The surface covered by this binder was mostly loop, a stretch of mixed charged and aromatic side chains bordered by helices and strands. It belonged to a NAT_SF domain containing protein from an uncultured Caudovirales phage, and the binder was an antibody Fv. All structures and outcomes described here were computed, and none was measured at the bench.

Target sequence: MRLKKIFSFGNILDRETYEQLKDLDYTNPNFKGCGDEFQFNREWWVMLDQGEIVAYCGSIYSKGICIFNRAWVKKDYRGQGIQRRMIKTRLKAASTFCHIAITYTTLDNFPSANNLINCGFRLYLPEYSYGGHDKLYFQKLL

Starting design: VH: QVQLVQSGAEMKKPGASVKVSCKASGYLLYFDLIHWVRQAPGQGLEWMGWILFLDDKTNYAQKFQDWVTMTRDTSINTAYMELRLRSDDTAVYYCARWSLLSDSGAFLDWGQGTLVTVSS VL: DIQMTQSPSFLSASVGDRVTITCRASQGIRKFLAWYQQKPGKAPKLLIYAASKLHRGVPSRFGGSGSGTEFTLTISSLQPEDFATYYCQQIEYPPFTFGPGTKVEIK

Structure prediction before any mutation:
């Protein structure tokens, strides 16, 4: 399995990639129901298994801050360390020009919370709940 | 919830422009889209476009592409929609918030609406 | 552009009735569909997103279903405060078009 970077920084993804991401996001319990999401200004990483996208994650960059946003792993590919690989990959990419990474999880997403902690994230209380209420907020100095 | 407050009603003639403001209080719009939606009297809802606060990128419906300009001022947490008016542009103009970072989709919070009346 | 239709355009119902509103898209939109409630002189309020997910604070009598091109909004037991106009909206492909609305009135 291979991790590949994709930019949607104002660019339209090719149709096949876009449709695969939307099909996979459809299985995400946090599916937001906005199809334009994968065209927004994000750096995307996808995990490929024999040409099939089996996981994705995104980063938003602003003023030395990297925000981890949107991550999902296809059900049959869970428990293989893919989430942890995606976190480490985004941290490495961000460390070249960001001083901090931030993100959040839902209160009951223990696997994601544990993966973030194991990658060096720490809980904190943001001044603004940018991900909504009832979330665990994480940060890591880079 | 985020409260969006829009500027007051406007009365204009065809060929004039209107600039409607939409300000959030108690929440920074930095990672949000502000969509603009209008509703002519007795009619349905019509999507006009969005602006992304992060980098001021816009996406306009083709119908409005040559007529609308959406801007924002991050220092006062305010979005703007400026429209060059034609006689059929009488409507209530709404701003609506969609967040890149929230776990809820669609248009979460709406402004109270701004009536723009175009009279010849 | 994706055309959205709703049926019926108008619905007369009594308190306690089960109400079903249908929305159709001119092409497949998966579950990229939202439902809004609007009362006269007020902004729309989000009810349902992702075709079937209730927005925070929306009463459980509201439900949404469907995928692809056909979707339904159901009110299981109509209340006095539910007399309003209901709009669907597709949000898969810009422009993010709305349906024409379904007005629900007292019988």
């Amino acid at each position: 399995m291979r991790l590949k970077k994709i930019f949607s920084f104002g660019n339209i993804l090719d149709r096949e990639t876009y449709e695969q991401l939307k099909d996979l996001d459809y299985t995400n319990p946090n599916f937001k129901g906005c199809g334009d999401e994968f065209q927004f200004n994000r750096e995307w990483w996808v995990m490929l298994d024999q040409g099939e996208i089996v996981a994705y994650c995104g980063s938003i960059y602003s003023k030395g801050i990297c925000i981890f946003n949107r991550a999902w792993v296809k059900k049959d590919y869970r428990g293989q360390g893919i989430q942890r690989r995606m976190i480490k990959t985004r941290l490495k990419a961000a460390s070249t020009f960001c001083h901090i990474a931030i993100t959040y999880t839902t209160l009951d997403n223990f696997p994601s919370a544990n993966n973030l902690i194991n990658c060096g994230f720490r809980l904190y209380l943001p001044e603004y709940s940018y991900g909504g209420h009832d979330k665990l907020y994480f940060q890591k100095l880079l | 919830q985020v409260q969006l407050v829009q500027s007051g009603a406007e009365m204009k003639k065809p060929g004039a422009s209107v600039k409607v403001s939409c300000k959030a209080s108690g929440y920074l719009l930095y990672f949000d889209l502000i969509h603009w939606v209008r509703q002519a009297p007795g009619q349905g809802l019509e999507w006009m476009g969005w602006i992304l606060f992060l980098d001021d990128k816009t996406n306009y419906a083709q119908k409005f592409q040559d007529w609308v300009t959406m801007t924002r001022d991050t220092s006062i947490n305010t979005a703007y929609m400026e429209l060059r008016l034609r006689s059929d542009d009488t409507a209530v103009y709404y701003c609506a918030r969609w967040s890149l970072l929230s776990d809820s989709g669609a248009f979460l919070d709406w402004g109270q609406g701004t009536l723009v009346t175009v009279s010849s | 552009d994706i055309q959205m239709t709703q049926s019926p355009s108008f619905l007369s119902a009594s308190v306690g009735d089960r109400v079903t509103i249908t929305c159709r898209a001119s092409q497949g939109i998966r579950k990229f569909l939202a439902w809004y409630q609007q009362k006269p002189g007020k902004a729309p309020k989000l009810l349902i997103y992702a075709a079937s997910k209730l927005h925070r604070g929306v009463p459980s009598r509201f439900g949404g279903s469907g995928s692809g091109t056909e979707f339904t909004l159901t009110i299981s037991s109509l209340q006095p405060e539910d007399f309003a106009t209901y709009y669907c909206q597709q949000i898969e492909y810009p422009p993010f078009t709305f349906g024409p609305g379904t007005k629900v009135e007292i019988k």

Residues were numbered sequentially along each chain, without an antibody numbering scheme. At the start, heavy-chain CDR-H3 lay against target Lys32, Phe40 and Tyr130, while the light chain covered the target helix around Lys22 and the loop from Phe31 to Asp36. Each round changed the best design so far, the incumbent, and was compared with it.

Round 1 made heavy-chain K57E in CDR-H2. The variant's predicted affinity was far lower than the incumbent's. The lysine had only grazed target Phe9 and Asn41, yet the glutamate variant could not be placed reliably on the target. Such faint contacts did not explain the loss, although reversing the charge may have had effects at longer range.

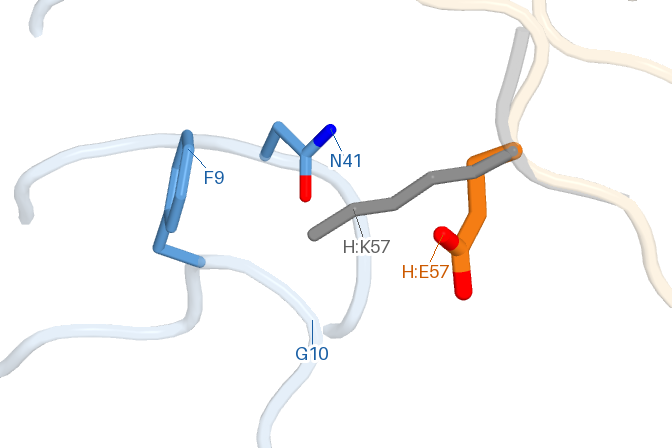
Heavy-chain K57E laid onto the earlier design's pose, with the old side chain gray, the new one orange, and target Phe9, Gly10 and Asn41 blue. Here and below, any dashes link polar atoms that lie close in one sampled model; the text goes by what most predictions agree on, which may be fewer bonds.

Round 2 tried light-chain K31R/P94V, in CDR-L1 and CDR-L3. In terms of predicted binding, this was neither a gain nor a loss, and the incumbent stayed. Arginine rested against target Tyr26 as lysine had, and added a hydrogen bond to it. Valine, like proline, hardly reached target Asp36. An extra hydrogen bond thus did not guarantee a better design.

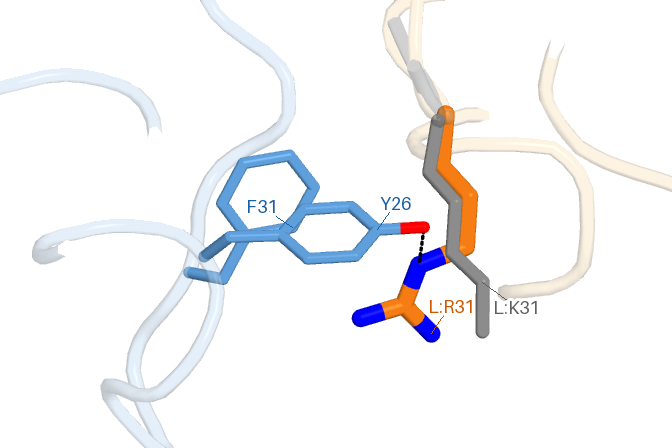
Light-chain K31R beside target Tyr26 and Phe31.

In round 3, light-chain R30K in CDR-L1 produced roughly equivalent computed binding and was not kept. Arginine had formed salt bridges with target Glu19 and Asp23 while lying near the like-charged Lys22. Lysine retained the Asp23 bridge and leaned on target Tyr26, suggesting that the Glu19 bridge was dispensable.

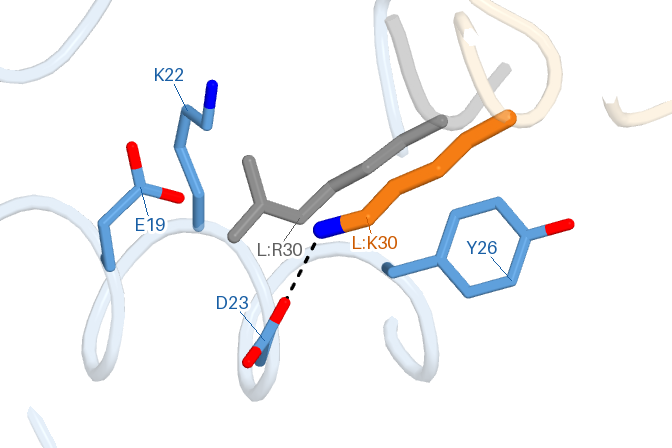
Light-chain R30K with target Glu19, Lys22, Asp23 and Tyr26.

Round 4 combined heavy-chain K57E with light-chain R30N. The model said that the pair greatly weakened the interface. No dependable pose emerged. Asparagine lacked the charge needed for the arginine's salt bridges, but K57E alone had already caused a similar collapse, so little could be learned about R30N.

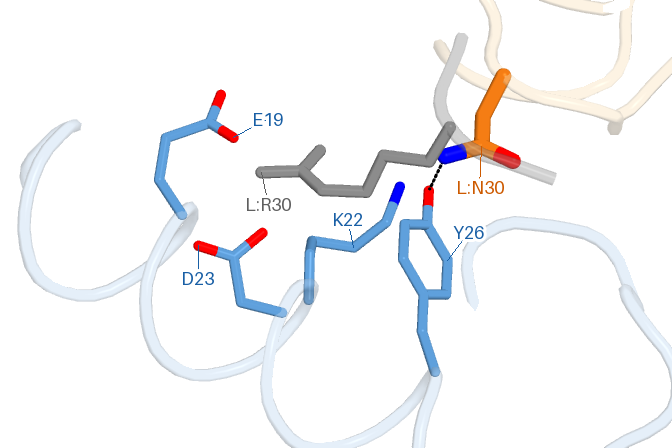
Light-chain R30N with target Glu19, Lys22, Asp23 and Tyr26.

Round 5 made light-chain F96Y in CDR-L3. Predicted affinity was higher, and the variant became the incumbent. Phenylalanine had lain against target Asp36; tyrosine preserved that contact and added a hydrogen bond to the same residue. A hydroxyl is a good donor for a carboxylate, so the gain plausibly came from giving the acid a polar partner without sacrificing the ring. Elsewhere, light-chain Tyr93 gained a hydrogen bond to target Lys22.

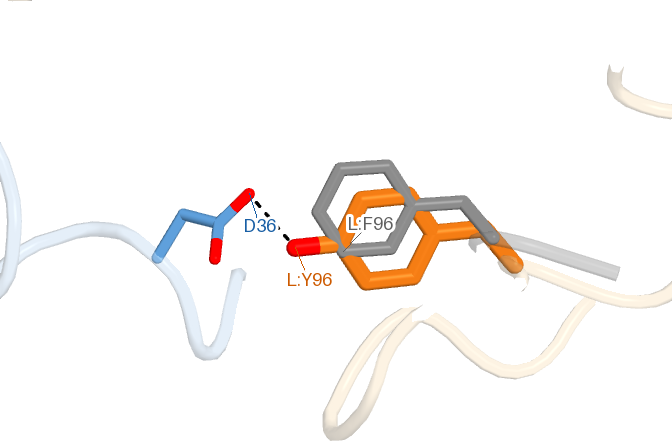
Light-chain F96Y beside target Asp36.

Round 6 introduced heavy-chain D55Y/S102D, in CDR-H2 and CDR-H3. For modelled binding this was an improvement, and both substitutions were carried forward. Heavy-chain Tyr55 replaced a hydrogen bond to target Asn41 with packing. Heavy-chain Asp102 kept the backbone hydrogen bond to target Lys32 and also met Gly131. Next door, heavy-chain Asp103 switched its salt bridge from target Lys135 to Arg70. Broader packing or that new pairing may have helped, but neither substitution could be credited alone.

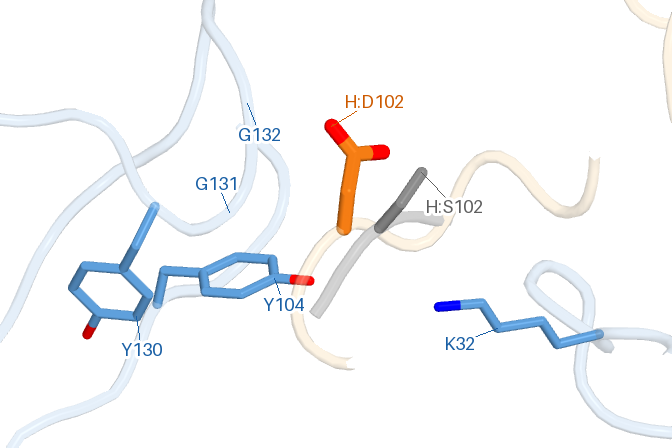
Heavy-chain S102D among target Lys32, Tyr104, Tyr130 and Gly131.

In round 7, heavy-chain Y55M/L101F produced far looser predicted binding than the incumbent. The CDR-H3 leucine had nestled among target Ile67, Asn69 and Tyr130, with backbone hydrogen bonds to Asn69 and Tyr104, and the tyrosine had covered target Asn41. The variant had no trustworthy pose. A rigid phenyl ring may have been too bulky for the leucine's site, although the methionine could also have contributed.

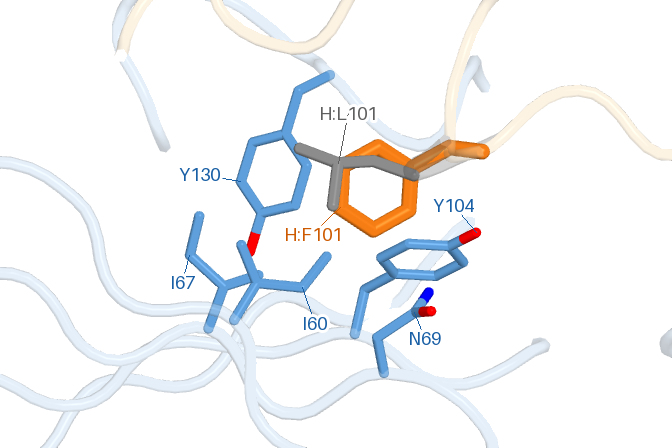
Heavy-chain L101F among target Ile60, Ile67, Asn69, Tyr104 and Tyr130.

Round 8 tried heavy-chain G105I in CDR-H3. According to the model, it weakened the interface severely. Glycine had only brushed target Lys32, so lost contacts did not account for the variant's uncertain placement. Glycine fits tight spaces and allows backbone angles that a β-branched residue resists, and the loop may have needed either property.

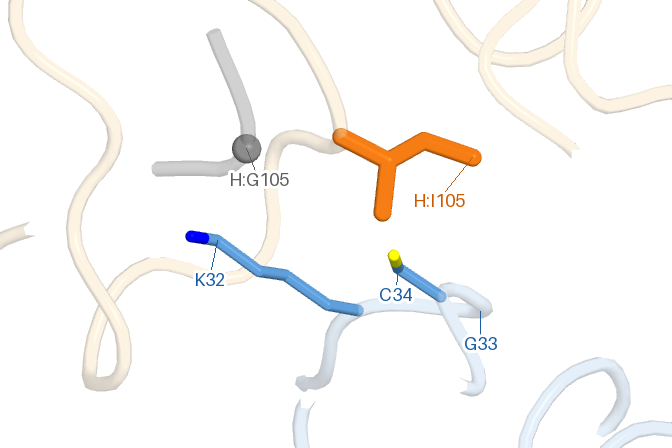
Heavy-chain G105I near target Lys32, Gly33 and Cys34.

Round 9 made heavy-chain L100I/D102N, both in CDR-H3. The variant's computed affinity fell below the incumbent's. Isoleucine kept a backbone hydrogen bond to target Arg42 and added contacts with Lys32 and Phe40. Asparagine held the backbone bond to target Lys32 but left Gly131, and heavy-chain Asp103 lost its salt bridge with target Arg70. These losses may have outweighed the new contacts, whichever substitution caused them.

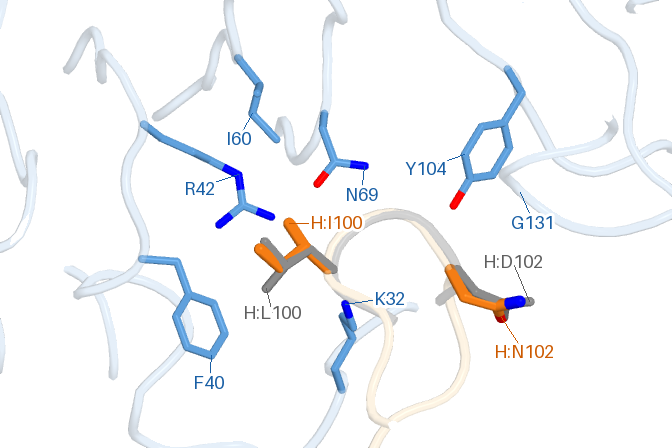
Heavy-chain L100I/D102N with target Lys32, Phe40, Arg42 and Gly131.

Round 10 tested heavy-chain W98M/D103Q in the same loop. In predicted binding, this was a long step backward. Tryptophan had spanned target Lys32, Gly33 and Cys34, while aspartate had paired with target Arg70 and hydrogen-bonded to Tyr104. The variant could not be positioned with confidence. Losing the broad ring, the negative charge or both was a plausible cause.

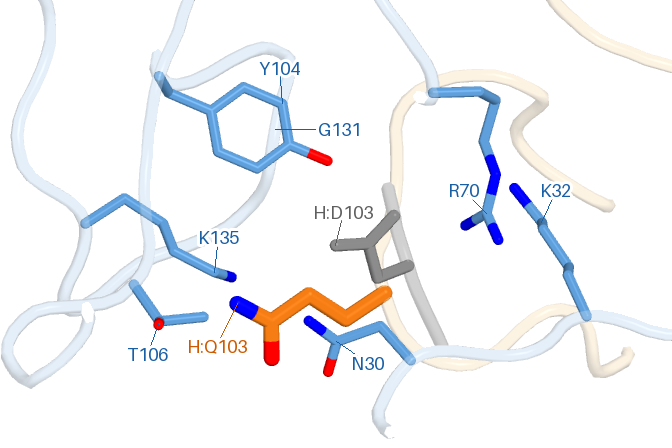
Heavy-chain D103Q laid onto the earlier design's pose, near target Asn30, Arg70, Tyr104 and Lys135.

In round 11, heavy-chain Y30R in CDR-H1 gave looser modelled binding. Tyrosine had rested on target Ser62. Arginine hydrogen-bonded to that serine but brought its positive charge up against target Lys63. Repulsion probably cost more than the bond returned, and heavy-chain Asp102 also lost touch with target Gly131.

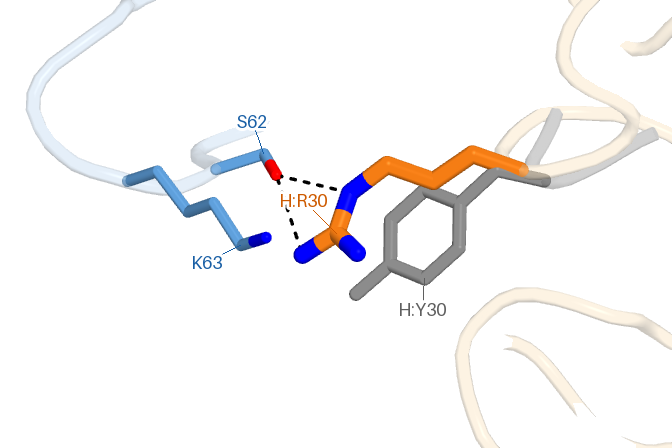
Heavy-chain Y30R beside target Ser62 and Lys63.

Round 12 introduced heavy-chain W98R/A106P in CDR-H3. The model said that the pair strengthened the interface, and it joined the incumbent. Arginine kept the tryptophan's contact with target Cys34, reached Phe40, and formed salt bridges with Asp36 and Glu37, despite the nearby like charge of target Lys32. Its long chain and charged tip seemed suited to a patch that was both hydrophobic and acidic. Proline skimmed target Lys32 and Cys34, where alanine had made no lasting contact, and may have stiffened the loop. The effects of the two were not separated.

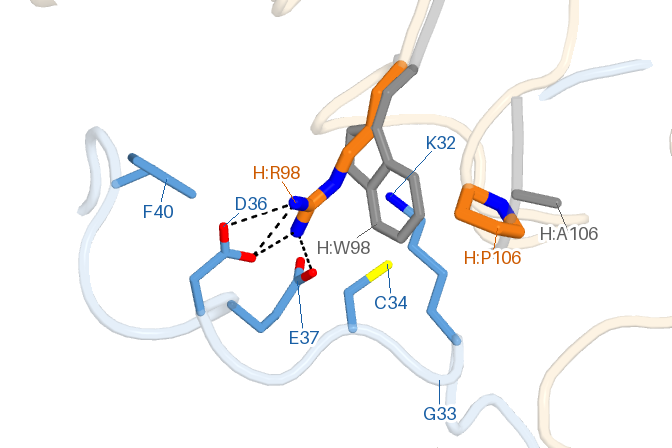
Heavy-chain W98R/A106P with target Lys32, Cys34, Asp36, Glu37 and Phe40.

Round 13 paired heavy-chain D102S with light-chain R30N. Expected affinity was lower than the incumbent's. Serine retained the backbone bond to target Lys32 but gave up Gly131. Asparagine made no stable contact, whereas arginine had bridged to target Asp23 and lain against Tyr26. Either loss could have explained the decline.

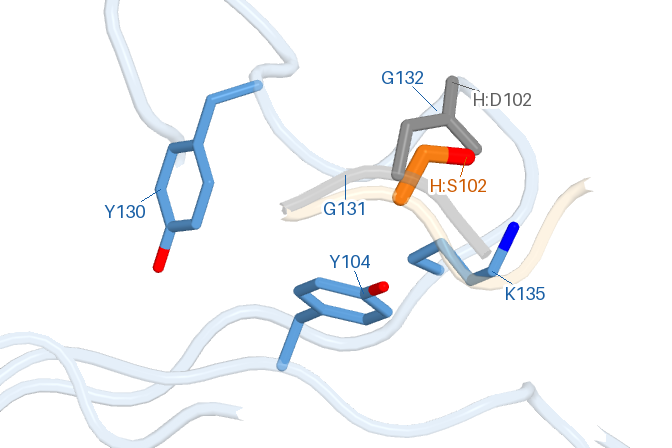
Heavy-chain D102S near target Tyr104, Tyr130, Gly131 and Lys135.

Round 14 made the framework substitution light-chain Y49F. In computed binding it was about even with the incumbent, which was retained. Tyrosine had pressed against target Lys32, while phenylalanine made only glancing contact with target Phe31 and Lys32. The hydroxyl here apparently contributed little.

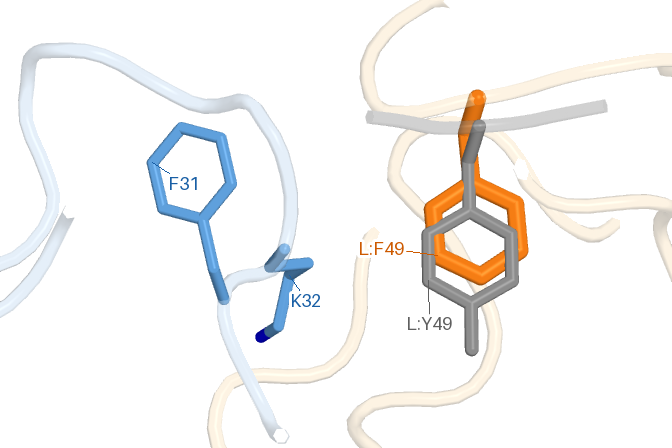
Light-chain Y49F beside target Phe31 and Lys32.

In round 15, heavy-chain L54A in CDR-H2 with light-chain Y93F in CDR-L3 produced essentially equivalent predicted binding, and neither was adopted. Alanine lost the leucine's packing against target Asn41, and phenylalanine lost the tyrosine's hydrogen bond to target Lys22. Both contacts appeared expendable, at least when removed together.

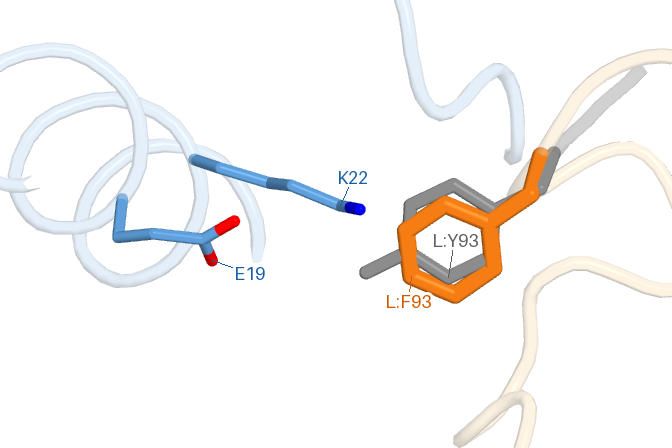
Light-chain Y93F beside target Glu19 and Lys22.

The best design overall was the incumbent from round 12, carrying heavy-chain D55Y/W98R/S102D/A106P and light-chain F96Y. Its predicted binding was far better than that of the starting design, and its interface was modelled with confidence.

Final design: VH: QVQLVQSGAEMKKPGASVKVSCKASGYLLYFDLIHWVRQAPGQGLEWMGWILFLYDKTNYAQKFQDWVTMTRDTSINTAYMELRLRSDDTAVYYCARRSLLDDSGPFLDWGQGTLVTVSS VL: DIQMTQSPSFLSASVGDRVTITCRASQGIRKFLAWYQQKPGKAPKLLIYAASKLHRGVPSRFGGSGSGTEFTLTISSLQPEDFATYYCQQIEYPPYTFGPGTKVEIK

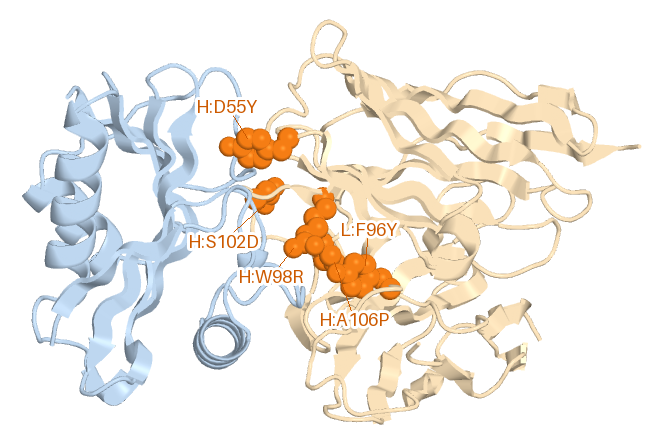
The whole final complex, with the target pale blue, the binder pale orange, and side chains that differ from the start as orange spheres.

The predictions favored a binder centered on CDR-H3, with charges matched to their local partners. That meant heavy-chain Arg98 facing target Asp36 and Glu37, accompanied by heavy-chain Pro106, and heavy-chain Asp103 facing target Arg70. Heavy-chain Leu100 and Leu101 supplied aliphatic packing, the former on target Phe40 and the latter on Ile67 and Tyr130. Heavy-chain Asp102 was on the better side of every comparison at that position, though never tested alone, and it arrived with the aromatic heavy-chain Tyr55 over target Asn41.

On the light chain, the clearest preference was for Tyr96, a ring able to hydrogen-bond to target Asp36. A long positive side chain at light-chain position 30, arginine or lysine, suited target Asp23. Light-chain Phe32 and Ile91 covered the target loop around Cys34 but were never varied.

The predictions argued against glutamate at heavy-chain position 57, a bulky branched residue in place of heavy-chain Gly105, and a positive charge at heavy-chain position 30 beside target Lys63. Phenylalanine at heavy-chain position 101 and a neutral residue at heavy-chain position 103 also looked worth avoiding, with less certainty because each was tried only alongside another substitution.